# Mutations in a nanobody against a Pleurocapsales growth inhibitor

The starting design is a 125-residue nanobody whose three binding loops sit against a growth inhibitor protein from Pleurocapsales, or possibly one domain of it. All structures and binding effects here are inferred by computation, not observed. Residues are numbered sequentially along each chain, not by an antibody scheme.

Target: MNVQRGEIIRINLNPTSGREQQGKARPCLVISNSKFNHRRKMVIVLPITNTIKPKIKTLVPLPDNLSITGSVDTEQVRNLDLSDRWWKTTGVVLDQDLTDYMVGMLTTLLSC

Starting design: DVQLVESGGGSVQAGGSLRLSCAASGKSFRIFGMGWFRQAPGKEREGVAAGLSYSPKTYYADSVKGRFTVSLDNAENTVYLQMNSLKPEDTALYYCAASNTPRNGLLDPSVYDYWGQGTQVTVSS

Modelled complex:
């Protein structure tokens, strides 16, 4: 499995419950590094939503010139087993600096 | 809404220096990039220098590389332009711009959402 950090892939996130981000082919930003992804056959991801809420700082808009549109929801982190889920590459890879920013937003939820 | 206020413009002799600053203010805004543009009489507005709030990367027009330095202060939502070794050709109205979206092509004016009123820079020979 050759999924890299910063890659956007589509994943079936279902089943989910409550306020969890759902979707049978949800675009997701991979934030786990390639060594982890390969070794564990897992990915840690942030889903992308079409919801635009500029006041919510944990929803980070994607650059406009990508084939994938929307905002990265840095609150909705998932650790997923790709060997038992439908998934597909989009061919889109974000700059590492922007991926670092997304991870930084997630970490604000983990710090006191 | 976001307001951009430029300062630091003025007149200087060729070979001199000026430092421009631009502060963004307003309610519920987030800045992902800021940049400087200029427009001389009879010319189109052109990108000068720009930077990202989430990356140390900076971008410069070829005509100003090595002479101008852009920097961002994210805590103050402020961008600076240090202009050294100024030439008469640098005379223009200088505009600050800001983007509320992560962007590529930061020297392209179409990627910016907010604009300042401009500050005049005049370089005499």
């Amino acid at each position: 499995m050759n999924v890299q950090r910063g890659e956007i892939i589509r994943i079936n996130l279902n089943p989910t419950s409550g306020r969890e981000q759902q979707g049978k082919a949800r675009p997701c930003l991979v934030i786990s590094n390639s060594k982890f992804n390969h070794r564990r056959k897992m990915v840690i991801v942030l889903p992308i939503t079409n919801t635009i809420k500029p006041k919510i700082k944990t929803l980070v808009p994607l650059p406009d010139n990508l084939s994938i549109t929307g905002s990265v929801d840095t609150e909705q982190v998932r650790n997923l087993d790709l060997s038992d889920r439908w998934w597909k590459t989009t061919g889109v890879v974000l700059d590492q600096d922007l991926t670092d920013y997304m991870v930084g937003m997630l970490t604000t939820l983990l710090s006191c | 809404d976001v307001q951009l206020v430029e300062s630091g413009g003025g007149s200087v002799q060729a070979g001199g220096s000026l430092r421009l600053s631009c502060a963004a203010s307003g309610k519920s805004f987030r800045i992902f990039g800021m940049g400087w543009f200029r427009q001389a009489p009879g010319k189109e507005r052109e990108g000068v220098a720009a930077g990202l709030s989430y990356s140390p990367k900076t971008y410069y027009a070829d005509s100003v590389k090595g002479r101008f330095t852009v920097s961002l202060d994210n805590a103050e939502n402020t961008v600076y332009l240090q202009m050294n070794s100024l030439k008469p050709e640098d005379t223009a109205l200088y505009y600050c711009a800001a983007s509320n979206t992560p962007r590529n092509g930061l020297l392209d004016p179409s990627v910016y959402d907010y604009w300042g009123q401009g500050t005049q820079v005049t370089v005499s020979s």

In CDR1, Ser28 rests on target Lys55, Arg30 hydrogen-bonds to the backbone of target Lys57 and Leu59, and Phe32 lies against target Val60, Pro61 and Tyr101. CDR2 faces a target helix: Tyr54 covers its Asp97, Leu98 and Tyr101, while Ser55 hydrogen-bonds to Asp97 and the binder's own Lys57 forms a salt bridge with it. In CDR3, Pro102 nestles against target Pro61, Pro63 and Leu98, and Arg103 pairs with target Asp64.

Each round mutates the current lead, initially this design, and is compared with it.

## Round 1: threonine at 30, arginine at 105

With threonine in place of Arg30 and arginine in place of Gly105, predicted affinity is higher. Thr30 gives up the backbone hydrogen bonds and only grazes the target, while Arg105 brushes target Asp64. Binder Phe29 gains contact with target Pro54, and binder Lys57 loses its salt bridge. Moving positive charge from a lysine-rich loop toward an acidic one may be favorable, but neither mutation is isolated. Both are carried forward.

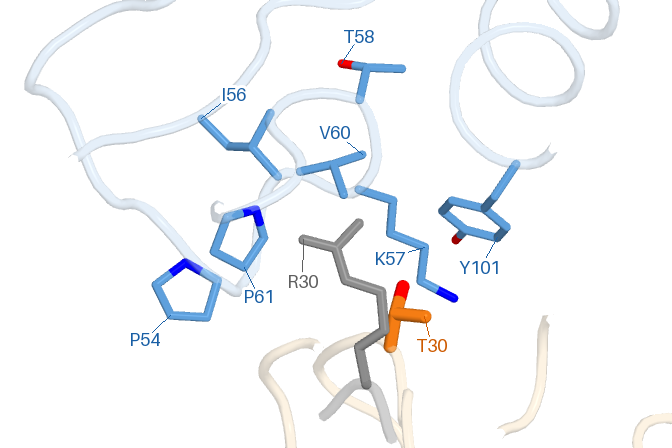
Threonine (orange) in place of Arg30 (gray), with target residues including Pro54, Lys57 and Tyr101 in blue. The close-ups each come from a single predicted structure, whose polar contacts are dashed; only those that persist from model to model count as bonds in the text.

## Round 2: serine at 102

Serine in place of CDR3's Pro102 comes out far behind in the prediction. The variant cannot be placed reliably on the target. Proline probably both stiffens the loop and supplies a nonpolar surface for target Pro61, Pro63 and Leu98, which flexible, polar serine cannot.

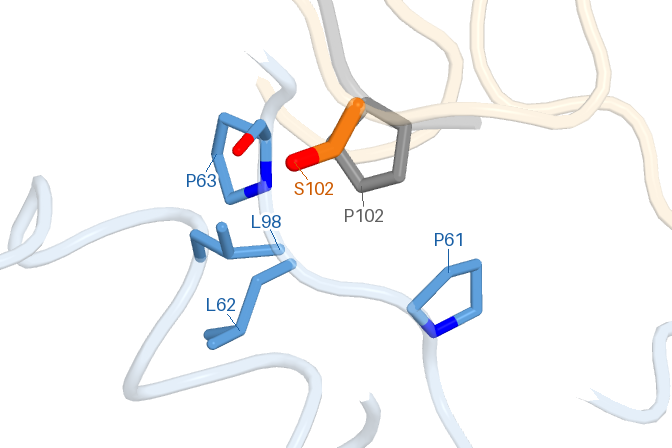
Serine in place of Pro102, overlaid on the lead's pose near target Pro61, Pro63 and Leu98.

## Round 3: methionine at 32, isoleucine at 104

Methionine in place of Phe32, with isoleucine in place of Asn104, is expected to hurt badly. Met32 keeps target Tyr101 but loses Val60 and Pro61. Ile104 merely leans on target Asn65, where asparagine made a hydrogen bond, and Arg103 loses its packing against target Asp64. Either mutation could be responsible.

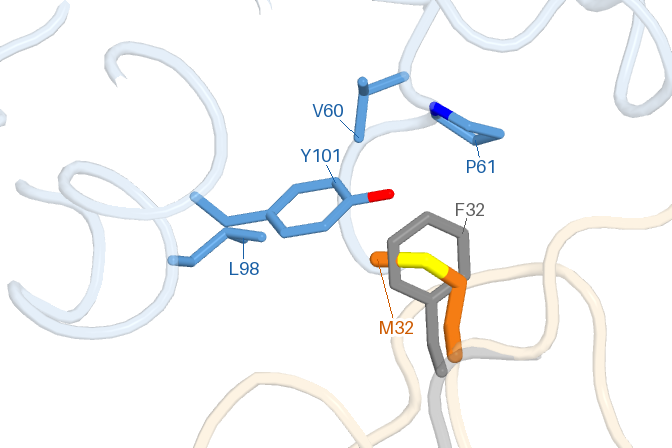
Methionine in place of Phe32, beside target Val60, Pro61 and Tyr101.

## Round 4: serine at 54

Serine in place of CDR2's Tyr54 underperforms severely in silico. No dependable binding orientation emerges, likely because serine is too small to cover the helix face as the ring does.

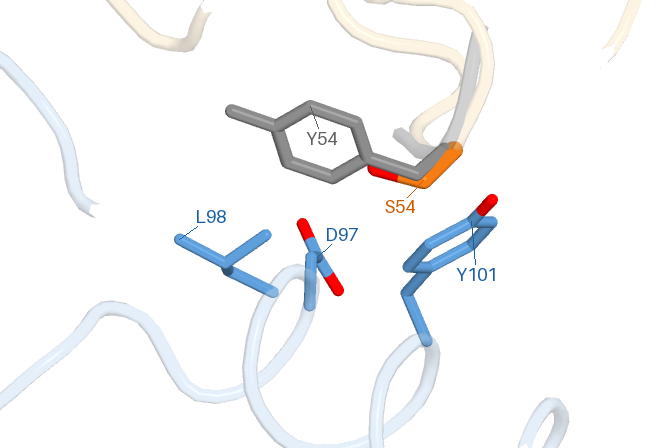
Serine in place of Tyr54, overlaid on the lead's pose near target Asp97, Leu98 and Tyr101.

## Round 5: histidine at 54, threonine at 103

Predicted affinity is much lower with histidine in place of Tyr54 and threonine in place of Arg103. The binder's position becomes uncertain. The pair puts a smaller, more polar ring at the helix and removes the charge that paired with target Asp64, and this round cannot separate those effects.

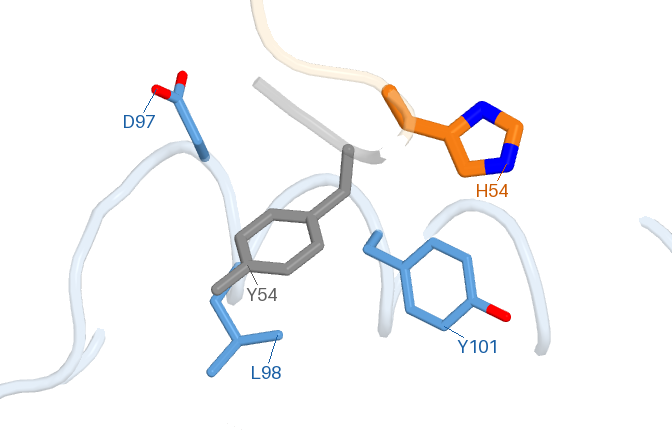
Histidine in place of Tyr54, overlaid on the lead's pose near target Asp97, Leu98 and Tyr101.

## Round 6: valine at 56

Valine in place of CDR2's Pro56 leaves the prediction about level. Proline only skims target Asp97 and valine makes no lasting contact, suggesting a peripheral position. Binder Lys57 regains its salt bridge to Asp97, but the current lead stands.

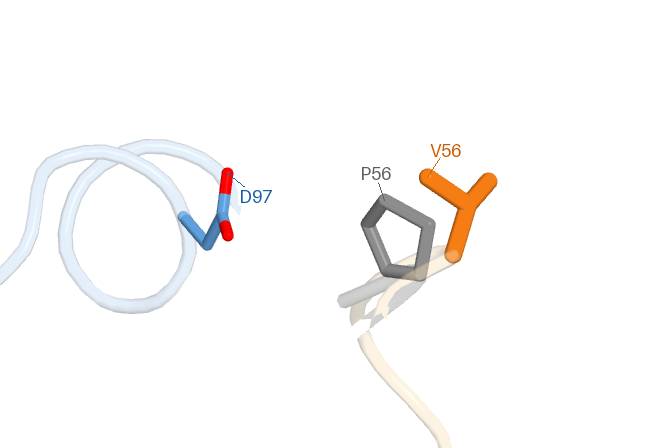
Valine in place of Pro56, near target Asp97.

## Round 7: lysine at 54, histidine at 103

Lysine in place of Tyr54, together with histidine in place of Arg103, falls far behind in the prediction. The model finds no trustworthy arrangement. Lysine lacks the flat ring that lay on the helix, and mostly neutral histidine is a poorer salt-bridge partner for target Asp64. Either could matter.

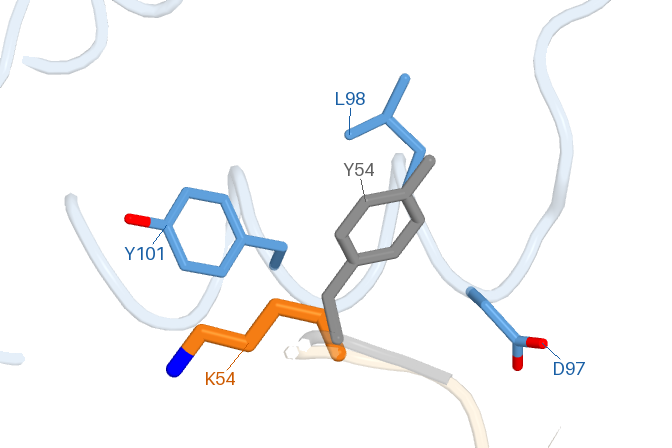
Lysine in place of Tyr54, overlaid on the lead's pose near target Asp97, Leu98 and Tyr101.

## Round 8: tyrosine at 29, leucine at 100

Tyrosine in place of Phe29, with leucine in place of Asn100, outperforms the current lead in silico. Tyr29 keeps target Pro54 and adds Lys55, an exposed edge that may suit a ring with a polar tip. Leu100 in CDR3, like asparagine before it, only glances off target Pro61. The pair shares the credit and joins the lead.

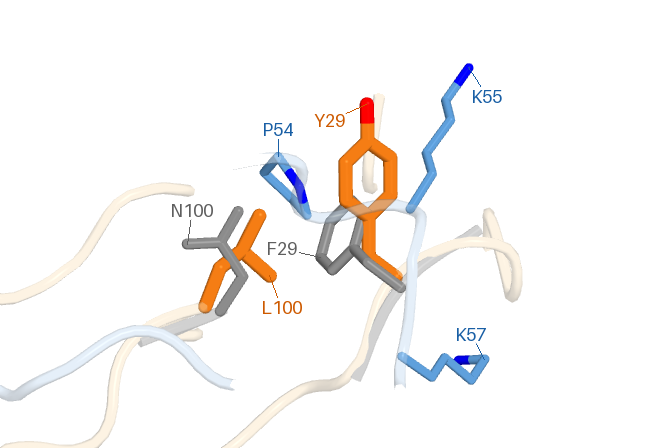
Tyrosine in place of Phe29 and leucine in place of Asn100, with target Pro54, Lys55 and Lys57.

## Round 9: phenylalanine at 54, lysine at 105

Phenylalanine in place of Tyr54 and lysine in place of Arg105 are together expected to hurt greatly. The ring shifts along the target, keeping Tyr101 but trading Asp97 and Leu98 for target Gly104 and Met105. Neither side chain at binder position 105 holds a steady contact. Tyrosine's hydroxyl may help position the ring, though the second mutation clouds that inference.

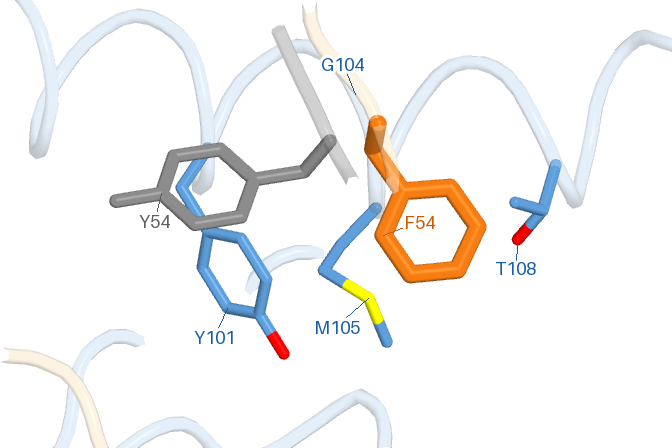
Phenylalanine in place of Tyr54 near target Tyr101, Gly104 and Met105, with the earlier binder overlaid on the new pose.

## Round 10: leucine at 30, asparagine at 100

Predicted affinity is lower with leucine in place of Thr30 and asparagine in place of Leu100. Leu30 presses on target Lys57, which threonine only grazes, and position 100 remains marginal. The contacts do not explain the decline.

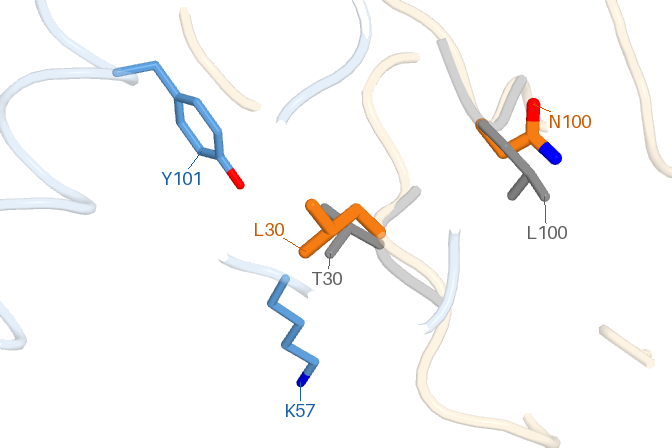
Leucine in place of Thr30 and asparagine in place of Leu100, with target Lys57 and Tyr101.

## Round 11: asparagine at 100, aspartate at 104

Asparagine in place of Leu100, now with aspartate in place of Asn104, performs about the same in silico. Both positions stay in faint contact, with target Pro61 and Asn65 respectively, and binder Lys57 gains a salt bridge to target Asp95. Unless these mutations offset each other, Leu30 is the likelier liability in round 10. The current lead is retained.

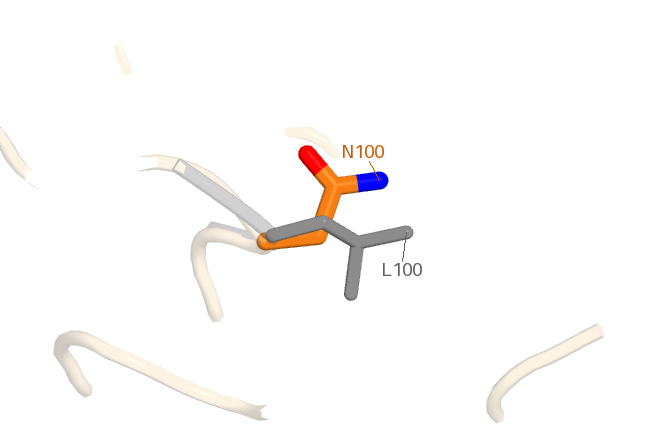
Asparagine in place of Leu100, with no target residue near enough to draw.

## Round 12: threonine at 103

Threonine in place of Arg103, on its own, comes out ahead in the prediction. A hydrogen bond to target Asp64 replaces the salt bridge. Binder Thr101 now rests on target Pro63, and target Asp95 gains a salt bridge from binder Lys57 and a hydrogen bond from binder Asn104. The shorter side chain may let CDR3 settle closer. This becomes the current lead, and it suggests that histidine was the problem in round 5.

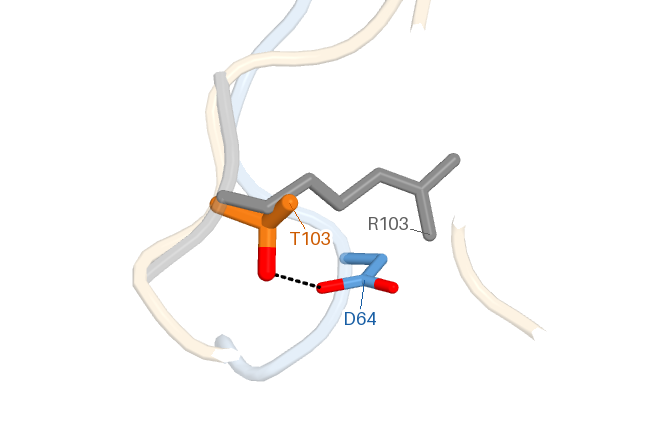
Threonine in place of Arg103, beside target Asp64.

## Round 13: arginine at 54

With arginine in place of Tyr54, predicted affinity is far lower. The complex no longer has a well-defined geometry. Although target Asp97 is nearby, positive charge apparently cannot substitute for tyrosine's fit against the helix.

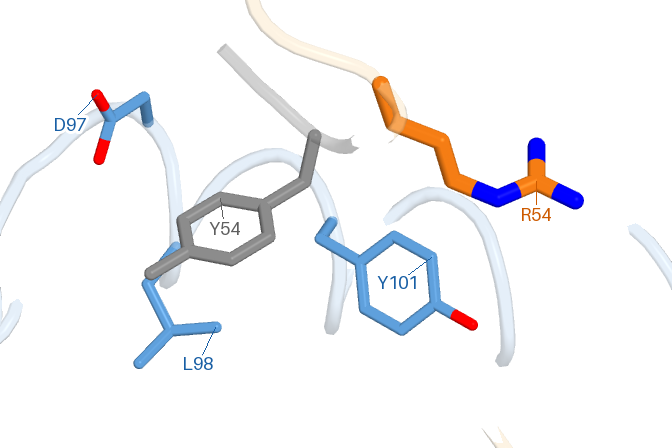
Arginine in place of Tyr54, overlaid on the lead's pose near target Asp97, Leu98 and Tyr101.

## Round 14: tryptophan at 32

Tryptophan in place of Phe32 underperforms by a wide margin in silico. It touches the same target residues, Val60, Pro61 and Tyr101, so the contacts offer no explanation. Taken with the methionine variant, this may indicate a site shaped closely to phenylalanine.

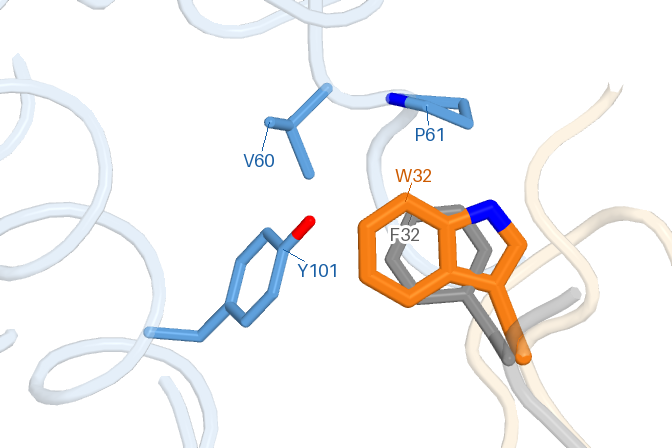
Tryptophan in place of Phe32, against target Val60, Pro61 and Tyr101.

## Round 15: phenylalanine at 100 and 105

Phenylalanine in place of both Leu100 and Arg105 is expected to hurt substantially. Position 100 still hardly reaches target Pro61. Arg105, which in the current lead forms a salt bridge with target Asp64, gives way to a ring against target Asn65, and Thr103 loses its hydrogen bond. Leaving Asp64 without these partners is a plausible cause, though neither mutation is isolated.

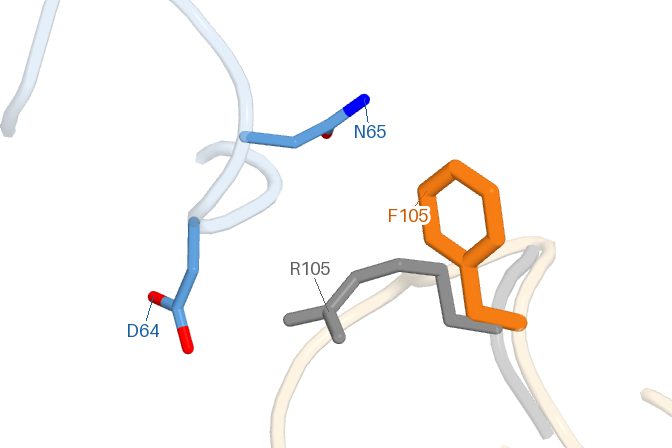
Phenylalanine in place of Arg105, near target Asp64 and Asn65.

## Round 16: aspartate at 28, isoleucine at 101

Aspartate in place of Ser28, with isoleucine in place of Thr101, leaves predicted affinity essentially unchanged. Asp28 rests on target Lys55, which serine only brushes. Ile101 exchanges target Pro63 for Pro61 and Asp64, while Pro102 picks up target Leu62 and Pro63. The added contact brings no evident benefit, and neither mutation is kept.

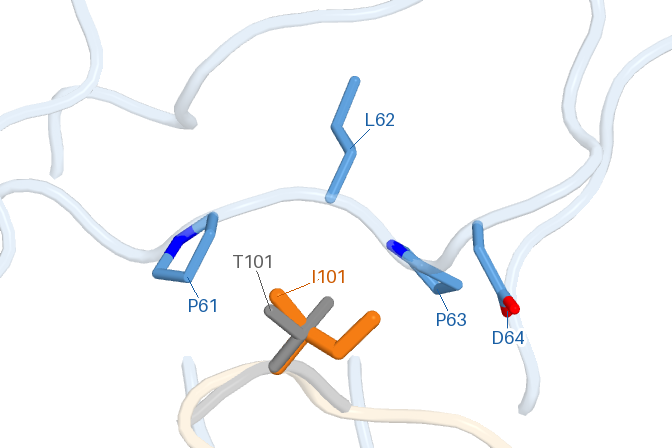
Isoleucine in place of Thr101, beside target Pro61, Leu62, Pro63 and Asp64.

## The final design

The best design is that of round 12, carrying Tyr29, Thr30, Leu100, Thr103 and Arg105. It comes out far ahead of the start in the prediction, with a confidently modelled interface.

Final design: DVQLVESGGGSVQAGGSLRLSCAASGKSYTIFGMGWFRQAPGKEREGVAAGLSYSPKTYYADSVKGRFTVSLDNAENTVYLQMNSLKPEDTALYYCAASLTPTNRLLDPSVYDYWGQGTQVTVSS

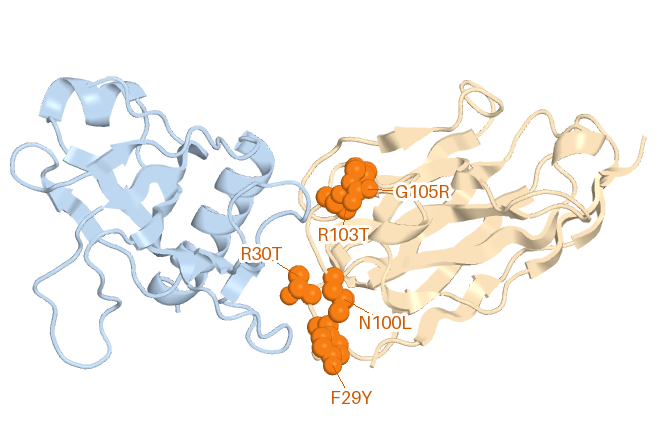
The final complex, with the target pale blue, the binder pale orange and side chains that differ from the start as orange spheres.

## What the target wants from a binder

The predictions favor a closely fitted, largely nonpolar core over target Val60, Pro61, Leu98 and Tyr101, supplied by binder Phe32, Tyr54 and Pro102. Every variant that alters one of these three fares far worse in silico, even with another aromatic ring.

Around that core, they favor hydrogen-bond donors and positive charge for the target's aspartates. Binder Ser55 and Lys57 serve Asp97, binder Lys57 and Asn104 serve Asp95, and binder Thr103 and Arg105 serve Asp64. At position 103, short, polar threonine is preferred to arginine. At the target's lysine-rich loop, the favored design sets Tyr29 against Pro54 and Lys55, and binder Lys27 makes a backbone hydrogen bond with target Lys57.

Binder positions 28, 56, 100 and 101 appear more tolerant. The predictions argue against replacing the core residues and, less certainly because they come from paired mutations, against leucine at position 30 or phenylalanine at 105.